Biochemist: The target is a DUF3055 domain-containing protein from Nosocomiicoccus: MLKHYLYDDNETPNARYVGFAGDFGRYDLAIIQTSKFFGKSLVLNMQNNTFSIVGTDDLNEPGYIAHALQFSDDQADEVIEFLKDIISPGWFMDY

The starting nanobody, numbered sequentially, is: QVQLQESGGGLVQPGGSLRLSCSASGSTSNILLMGWYRQALGKQRELVANIAPDGMAYYIDSVKGRFTISRDNAKNMVYLQMNSLKPEDTAVYFCNAVKLLLDEEPSVEQYWGQGTQVTVSS

A model of the two together, with the target as the first chain:
């Protein structure tokens, strides 16, 4: 007998790659959503490969985005404004 | 579990061109980003260019207009065309892949090749 699976969970994540510019710089982000994140999104800073799994509470936590994604405070404010339109509450999401 | 293999490095004169190639093998599902980093002697490794699966690319300012990153998703290949090479481009170039892991705790892992030397000198 080969293996006994405890679970076999297949999913294709929804990945969105965005570039935009603001007053404090250029931003290049990968934003990944999957049912396993339960309303959060993985945000990858393509400029330095930093990442964090981000929910709406994280967007409101002072200094979190700046630290996790290695932005200045002014840059993080611009990224947070963008992410607020994308990151949904922790309930059902379309995939 | 992603293996990355670079090729195409070498010695060129200033103004010359090289094309680096990187092949990815192993568990290549859910690769979010592939790219090239470089490390010059005595310096930290720095990003050169990244490319998304749909072809969207990012370049550091010092290589814009001279370097072009591209990918062949069917072959799991990424390329870096380097034109108008300058001595400051001399470095070991590393292929990089960023993979999403969808296990019980979703996470991201980075994978690196062994590097290929690019030397630009007169």
């Amino acid at each position: 007998m080969l293996k006994h699976y405890l679970y076999d969970d297949n999913e294709t994540p929804n990945a969105r790659y965005v570039g935009f510019a603001g007053d404090f710089g250029r931003y290049d982000l990968a934003i990944i959503q999957t049912s396993k994140f339960f309303g959060k999104s993985l945000v990858l800073n393509m400029q330095n490969n930093t990442f964090s799994i981000v929910g709406t509470d994280d967007l409101n936590e002072p200094g979190y985005i700046a630290h996790a994604l290695q932005f200045s405070d002014d840059q993080a404010d611009e990224v947070i404004e963008f992410l607020k339109d994308i990151i949904s509450p922790g309930w059902f999401m379309d995939y | 579990q992603v293996q990355l293999q670079e090729s195409g490095g070498g010695l060129v004169q200033p103004g010359g061109s090289l094309r680096l190639s990187c092949s990815a093998s192993g568990s290549t599902s859910n690769i979010l980003l592939m790219g090239w980093y470089r490390q010059a002697l005595g310096k930290q490794r720095e990003l050169v260019a990244n490319i998304a699966p749909d072809g969207m690319a990012y370049y550091i300012d010092s290589v814009k207009g001279r370097f072009t990153i591209s990918r062949d998703n069917a072959k799991n290949m990424v390329y870096l065309q380097m034109n108008s090479l300058k001595p400051e481009d001399t470095a070991v170039y590393f292929c990089n892949a960023v993979k999403l892991l969808l296990d019980e705790e979703p996470s991201v892992e980075q994978y690196w090749g062994q590097g290929t030397q690019v030397t630009v000198s007169s």

Structural biologist: All structures and binding effects here are computed predictions, not measurements.

Biochemist: Nanobody framework and loops aside from Y58 stay fixed in the first trial. That CDR2 tyrosine rests against target D28 and Q47. Would Y58→I be a step backward?

Structural biologist: No, a predicted step forward. Isoleucine keeps both contacts and adds target M46, which may suit a compact hydrophobic neighbour. Binder M56 also reaches M46, and binder V98 meets target L44 and N49. This becomes the reference, the design that substitutions build on.

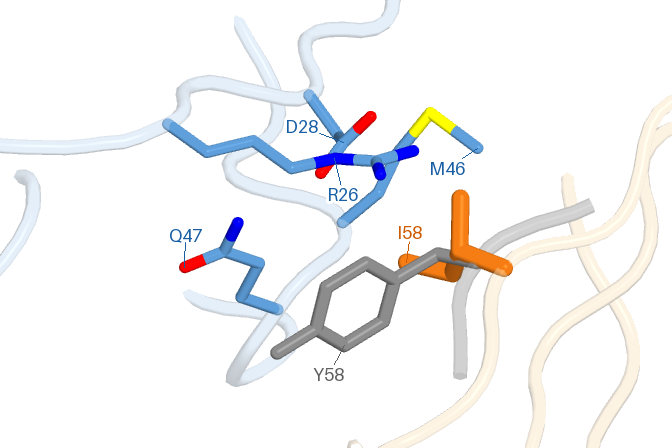
Y58→I near target R26, D28, M46 and Q47, with the old side chain gray, the new orange and the target's residues blue. These views use one predicted model apiece and draw its polar contacts as dashes; some don't hold up in repeat predictions, and the text doesn't count them.

Biochemist: In CDR3, N96 hydrogen-bonds to target N49, while E104 has no steady partner. How does N96→T + E104→W compare with the reference?

Structural biologist: It is predicted to bind more weakly. Tryptophan reaches target Y7, but binder positions 96 and 110 both lose hydrogen bonds to N49, probably outweighing that gain.

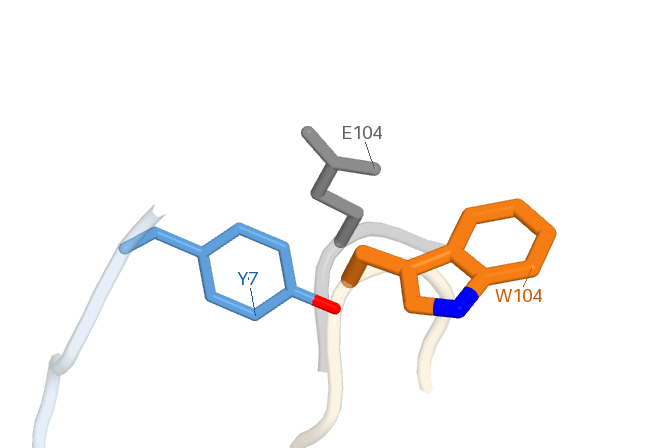
E104→W beside target Y7.

Biochemist: Binder V108 sits against target L42 and F51. Does N96→Q + V108→A, which also alters that N49 partner, help or hurt?

Structural biologist: It hurts badly in the prediction, and no reliable binding arrangement emerges. Glutamine may be too long for the hydrogen bond, or alanine too small to cover the hydrophobic patch.

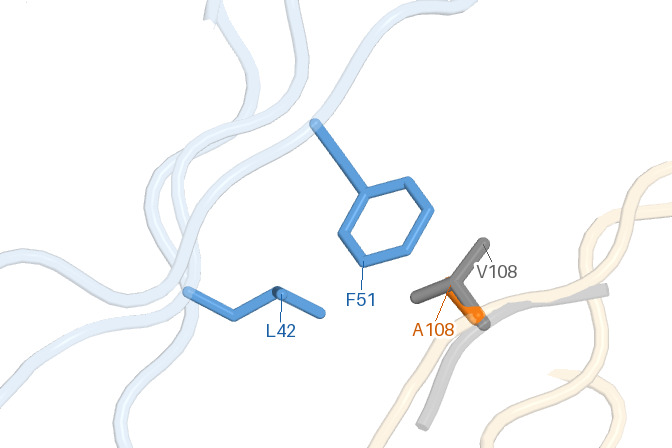
V108→A beside target L42 and F51.

Biochemist: Would E104→D, shortening that unpartnered CDR3 residue, be a step backward?

Structural biologist: No, more like standing still in predicted binding. Aspartate keeps the charge and likewise finds no steady partner. Binder I58 loses touch with target Q47, and the reference stays.

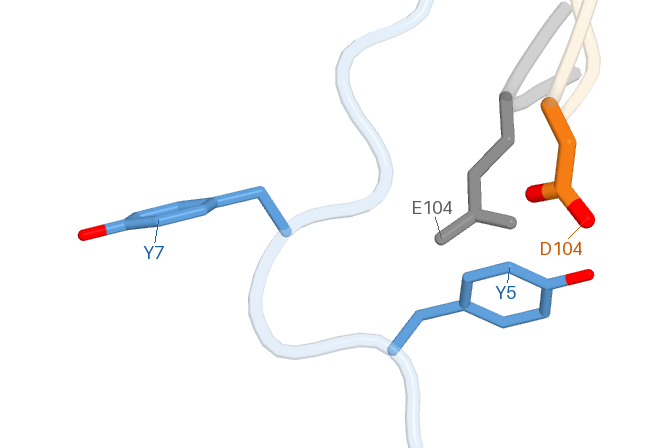
E104→D near target Y5 and Y7.

Biochemist: Binder I58 touches target D28, M46 and Q47; E109 in CDR3 makes no lasting contact. How does I58→Y + E109→Y compare?

Structural biologist: Weaker binding is expected. The restored Y58 touches only Q47, and Y109 finds no partner. That fits a preference for isoleucine at 58, though Y109 could contribute.

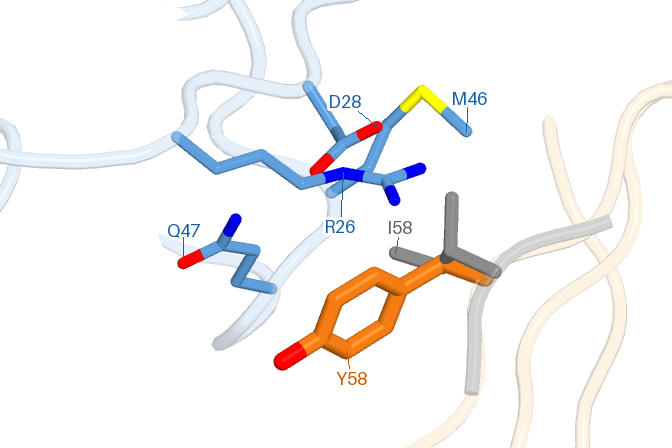
I58→Y near target R26, D28, M46 and Q47.

Biochemist: In CDR3, P106 leans on target F37; neighbouring E105 and CDR1's T28 lack steady contacts. Does T28→I + E105→D + P106→I help or hurt?

Structural biologist: It helps, by prediction, and all three enter the reference. I106 spreads across target I32, F37, L42 and I53, while D105 touches F37 and forms a salt bridge with target K40. I28 remains unengaged. Hydrophobic burial and charge pairing are plausible reasons, but their shares cannot be separated.

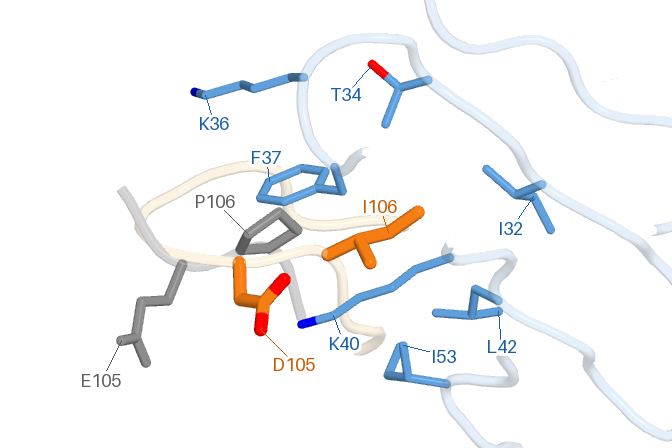
P106→I + E105→D with target I32, F37, K40, L42 and I53.

Biochemist: CDR2's N50 hydrogen-bonds to target N49 and the M46 backbone. CDR3's L102 touches target P13 and F37, with a backbone hydrogen bond to K36, and binder V108 covers target L42 and F51. Would N50→F + L102→N + V108→S be a step backward?

Structural biologist: Yes, predicted binding worsens sharply, with no dependable placement. Phenylalanine cannot make asparagine's side-chain hydrogen bonds, and the two polar replacements probably suit their hydrophobic surroundings poorly.

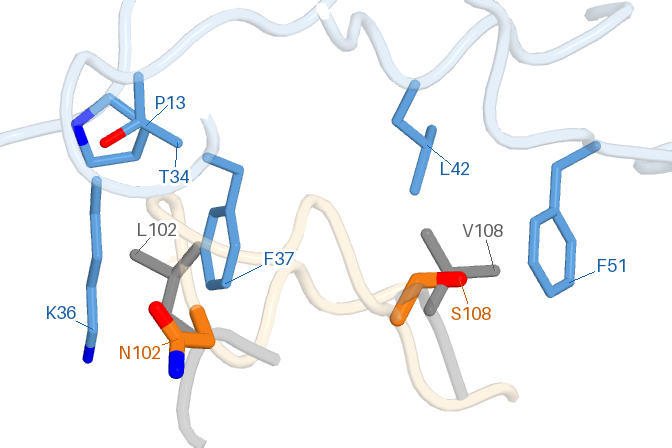
L102→N + V108→S laid onto the earlier pose, near target P13, K36, F37, L42 and F51.

Biochemist: CDR1's L33 contacts target L44 and M46. How does L33→M + I58→Y + L102→K compare, also changing the partners of target D28 and P13?

Structural biologist: It is predicted to bind far more weakly, and its contacts are uncertain. Tyrosine at 58 is already disfavoured, and lysine might be repelled by target K36, but neither can be singled out.

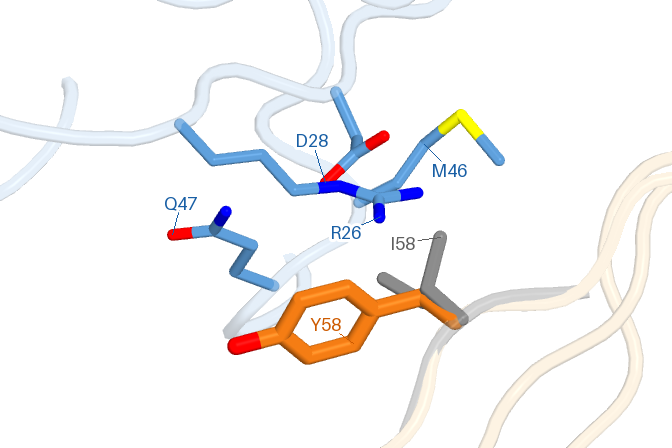
I58→Y laid onto the earlier pose, near target R26, D28, M46 and Q47.

Biochemist: Binder L33 lies on target L44 and M46, CDR2's A52 meets target Y17, and binder E104 grazes target F37. Does L33→F + A52→F + E104→Y help or hurt?

Structural biologist: It hurts greatly in the model, leaving no convincing complex. Rings at 33 and 52 may crowd the target's strands.

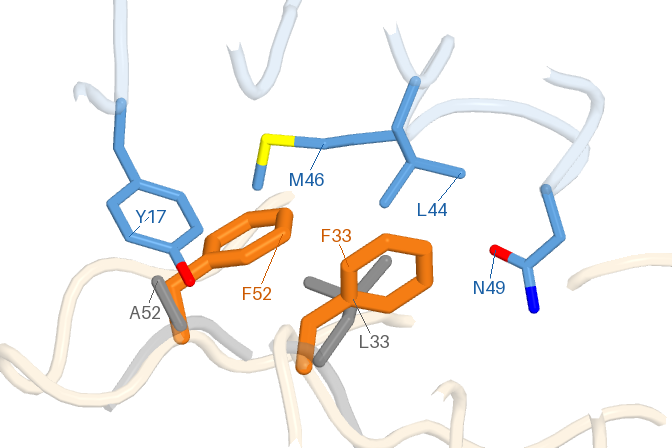
L33→F + A52→F laid onto the earlier pose, near target Y17, L44, M46 and N49.

Biochemist: Would N96→W + L102→I + E104→L be a step backward? The old residues hydrogen-bond to target N49, grip target P13, K36 and F37, and skim F37, respectively.

Structural biologist: Yes, computed binding worsens. W96 rests against N49, but the hydrogen bonds from binder 96 and 110 disappear. I102 touches target T34, K36 and F37, losing P13 and the backbone bond. Those missing bonds probably matter.

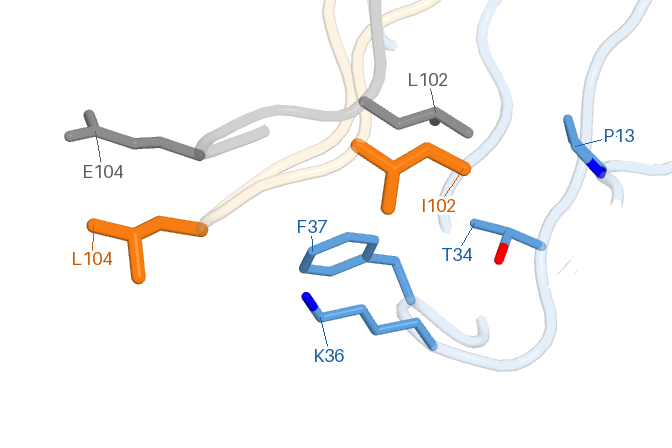
L102→I + E104→L with target P13, T34, K36 and F37.

Biochemist: In CDR2, P53 lies against target Y17, while D54 has no stable contact. How does P53→E + D54→P compare?

Structural biologist: It is predicted to bind more tightly and becomes the reference. E53 only brushes Y17, but binder P54 and M56 now meet the ring. That nonpolar cover may outweigh the loss of binder L32's backbone hydrogen bond to Y17.

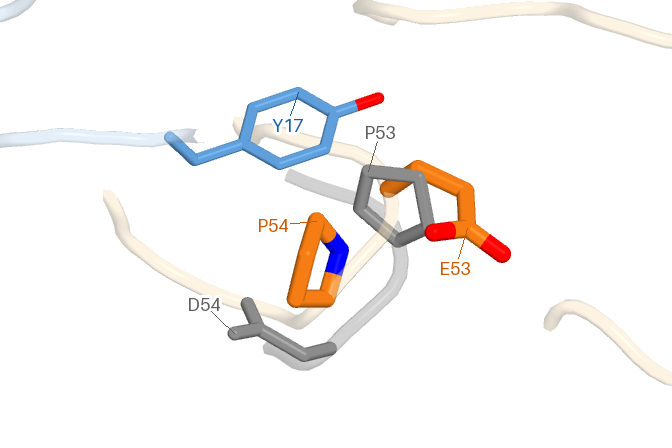
P53→E + D54→P beside target Y17.

Biochemist: CDR1's L32 touches target I32, and binder A52 faces target Y17. Does L32→Y + A52→W help or hurt?

Structural biologist: It hurts predicted binding severely. No trustworthy arrangement appears, so crowding by the two large rings is only an inference.

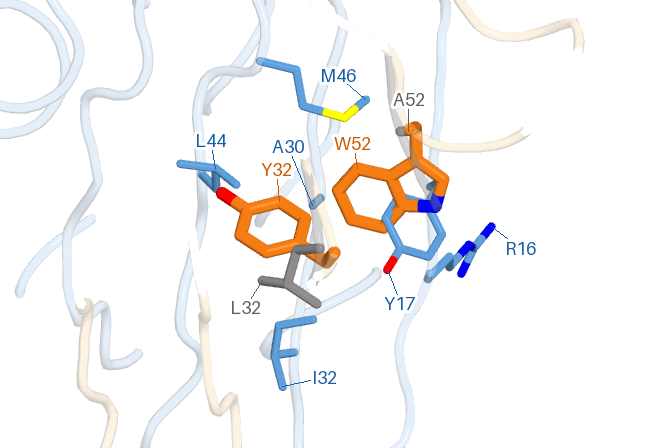
A52→W + L32→Y laid onto the earlier pose, near target Y17, I32, L44 and M46.

Biochemist: Would L32→Q + V108→I be a step backward? The leucine meets target I32, the valine target L42 and F51.

Structural biologist: Yes, a large predicted one. Those contacts persist, and Q32 even hydrogen-bonds to target Y17. However, binder P54, V98 and I106 lose target Y17, L44 and I32, respectively. Added polarity at 32 or bulk at 108 may unsettle neighbouring packing.

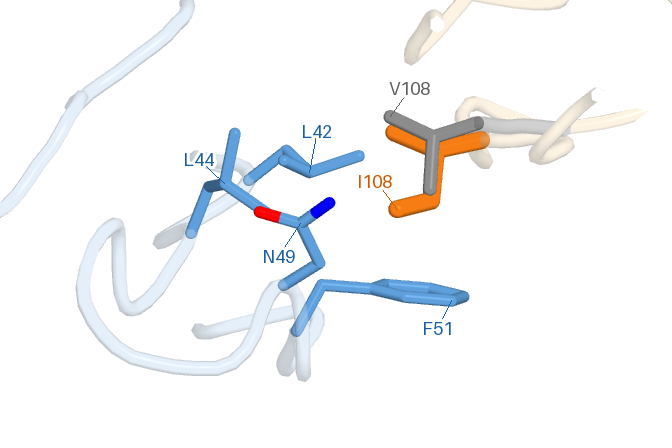
V108→I with target L42, L44, N49 and F51.

Biochemist: In CDR3, V98 touches target L44 and N49, I106 spans target I32, F37, L42 and I53, and V108 covers target L42 and F51. How does V98→I + I106→M + V108→P compare?

Structural biologist: Much weaker binding is expected. I98 and P108 keep their partners, but M106 reaches only target T34 and F37, and the salt bridge to target K40 goes. Methionine may fit less well, or proline may reshape the loop.

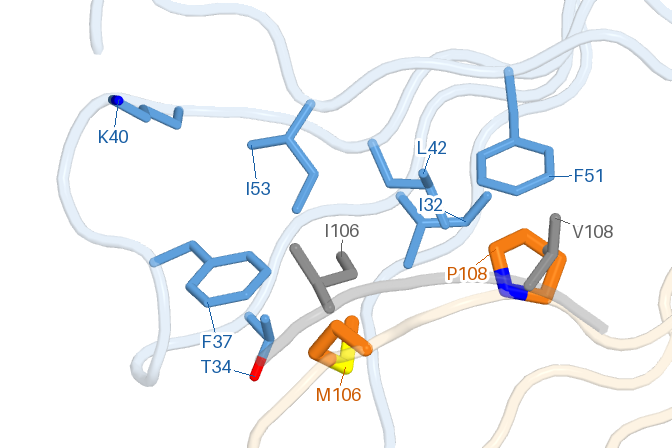
I106→M + V108→P with target I32, T34, F37, L42, F51 and I53.

Biochemist: Binder I58 now contacts target D28 and M46, and binder V98 target L44 and N49. Does I58→R + V98→W help or hurt?

Structural biologist: It hurts heavily in the prediction, with no credible docking. Arginine could in principle pair with D28, but losing isoleucine's packing or accommodating tryptophan may cost more.

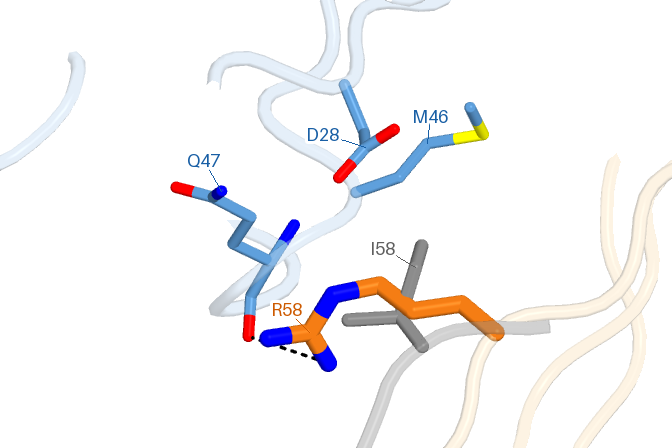
I58→R near target D28, M46 and Q47.

Biochemist: CDR3's S107 only grazes target L42. Would S107→R be a step backward?

Structural biologist: Yes, modelled binding worsens. Arginine grazes L42 just as lightly, so the contacts don't explain the decline.

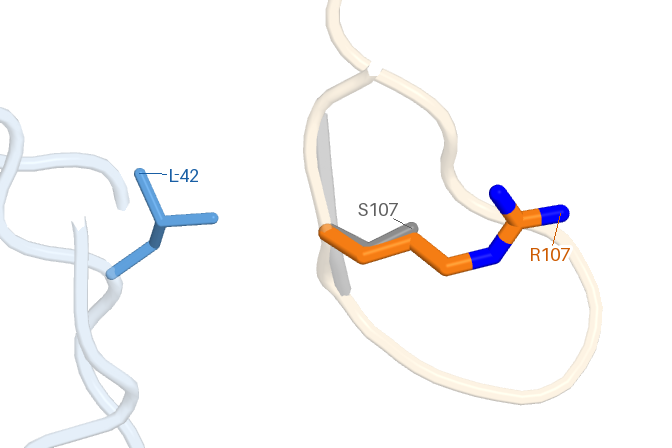
S107→R beside target L42.

Biochemist: How does L32→N + A52→S + S107→T compare? The originals touch target I32, Y17 and, faintly, L42, respectively.

Structural biologist: It is predicted to bind far more weakly, without a well-defined complex. Polar groups at 32 and 52 may be costly to bury against those largely nonpolar partners.

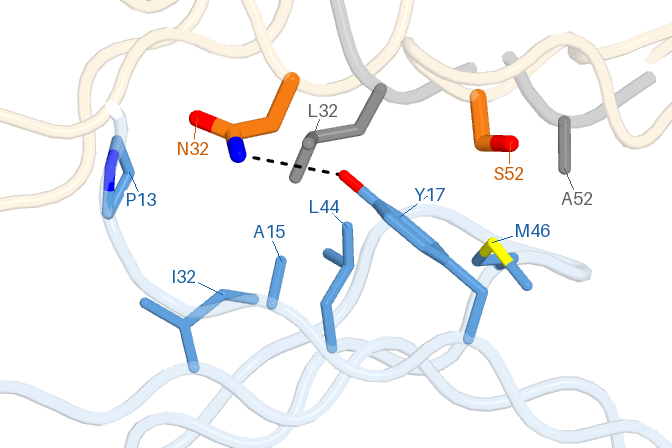
L32→N + A52→S near target P13, Y17, I32 and M46.

Biochemist: Does V108→Y alone, at the contact with target L42 and F51, help or hurt?

Structural biologist: It hurts computed binding greatly. Tyrosine keeps both partners, but binder V98 shifts from target L44 to F51, and binder I106 loses target I32. The larger ring probably displaces the surrounding packing.

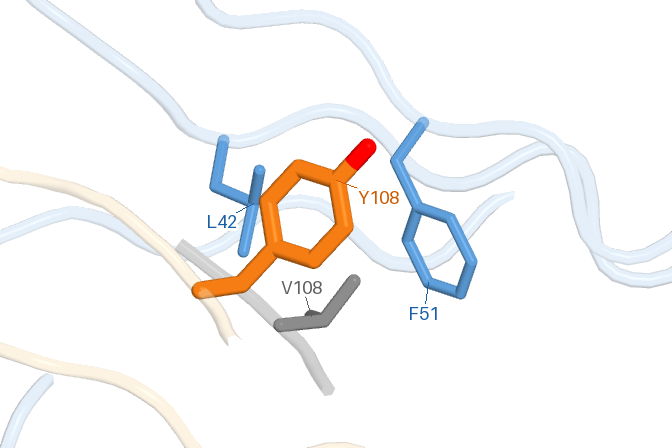
V108→Y beside target L42 and F51.

Biochemist: Binder P54 meets target Y17. In CDR3, L100 touches target P13 and I32, and Q110 hydrogen-bonds to target N49. Would P54→D + L100→D + Q110→H be a step backward?

Structural biologist: Yes, predicted binding falls steeply, and the placement is unreliable. Two nonpolar contacts become charges that are probably hard to bury, and histidine may not preserve the hydrogen bond.

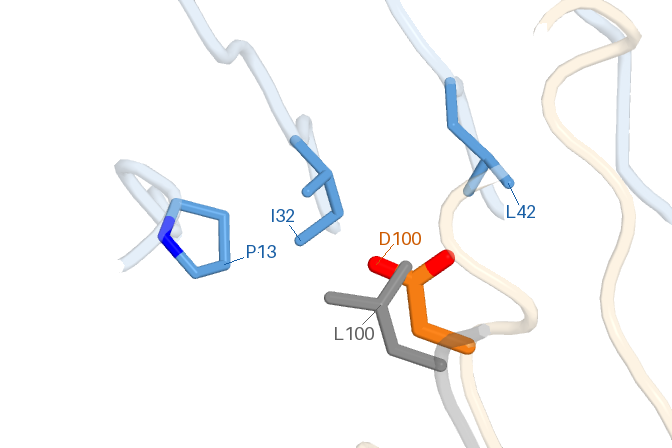
L100→D laid onto the earlier pose, near target P13, I32 and L42.

Biochemist: Which design comes out best overall?

Structural biologist: The one carrying T28→I + P53→E + D54→P + Y58→I + E105→D + P106→I, with a confidently modelled interface and far better predicted binding than the start: QVQLQESGGGLVQPGGSLRLSCSASGSISNILLMGWYRQALGKQRELVANIAEPGMAIYIDSVKGRFTISRDNAKNMVYLQMNSLKPEDTAVYFCNAVKLLLDEDISVEQYWGQGTQVTVSS

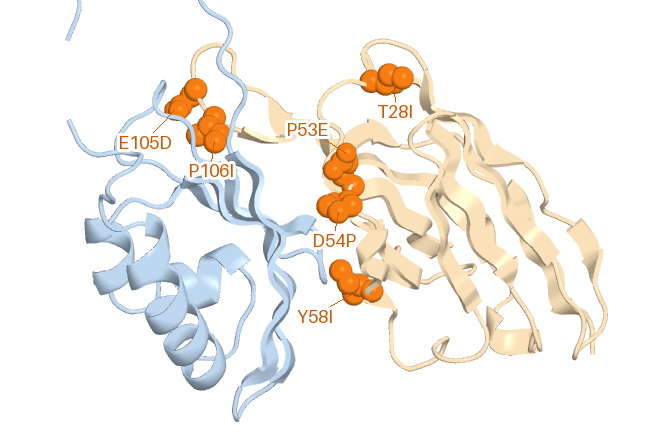
The final complex, target pale blue and binder pale orange, with side chains that differ from the start as orange spheres.

Biochemist: What does this target want from a binder?

Structural biologist: The predictions favor closely fitted nonpolar side chains over its strands: binder L32 and L100 on target I32, V98 on target L44, I106 and V108 around target L42, and A52, P54 and M56 around target Y17. At binder 58, isoleucine is preferred to tyrosine.

They also favor keeping the polar anchors. Binder Y37, N50, N96 and Q110 all hydrogen-bond to target N49, binder L102 makes a backbone bond to target K36, and binder D105 pairs with target K40.

They argue against tyrosine at binder 108 and arginine at 107. More tentatively, since those substitutions come in groups, they disfavor large rings at 32, 33, 52 and 98, polar replacements at 32, 100, 102 and 108, and disturbing the partners of target N49.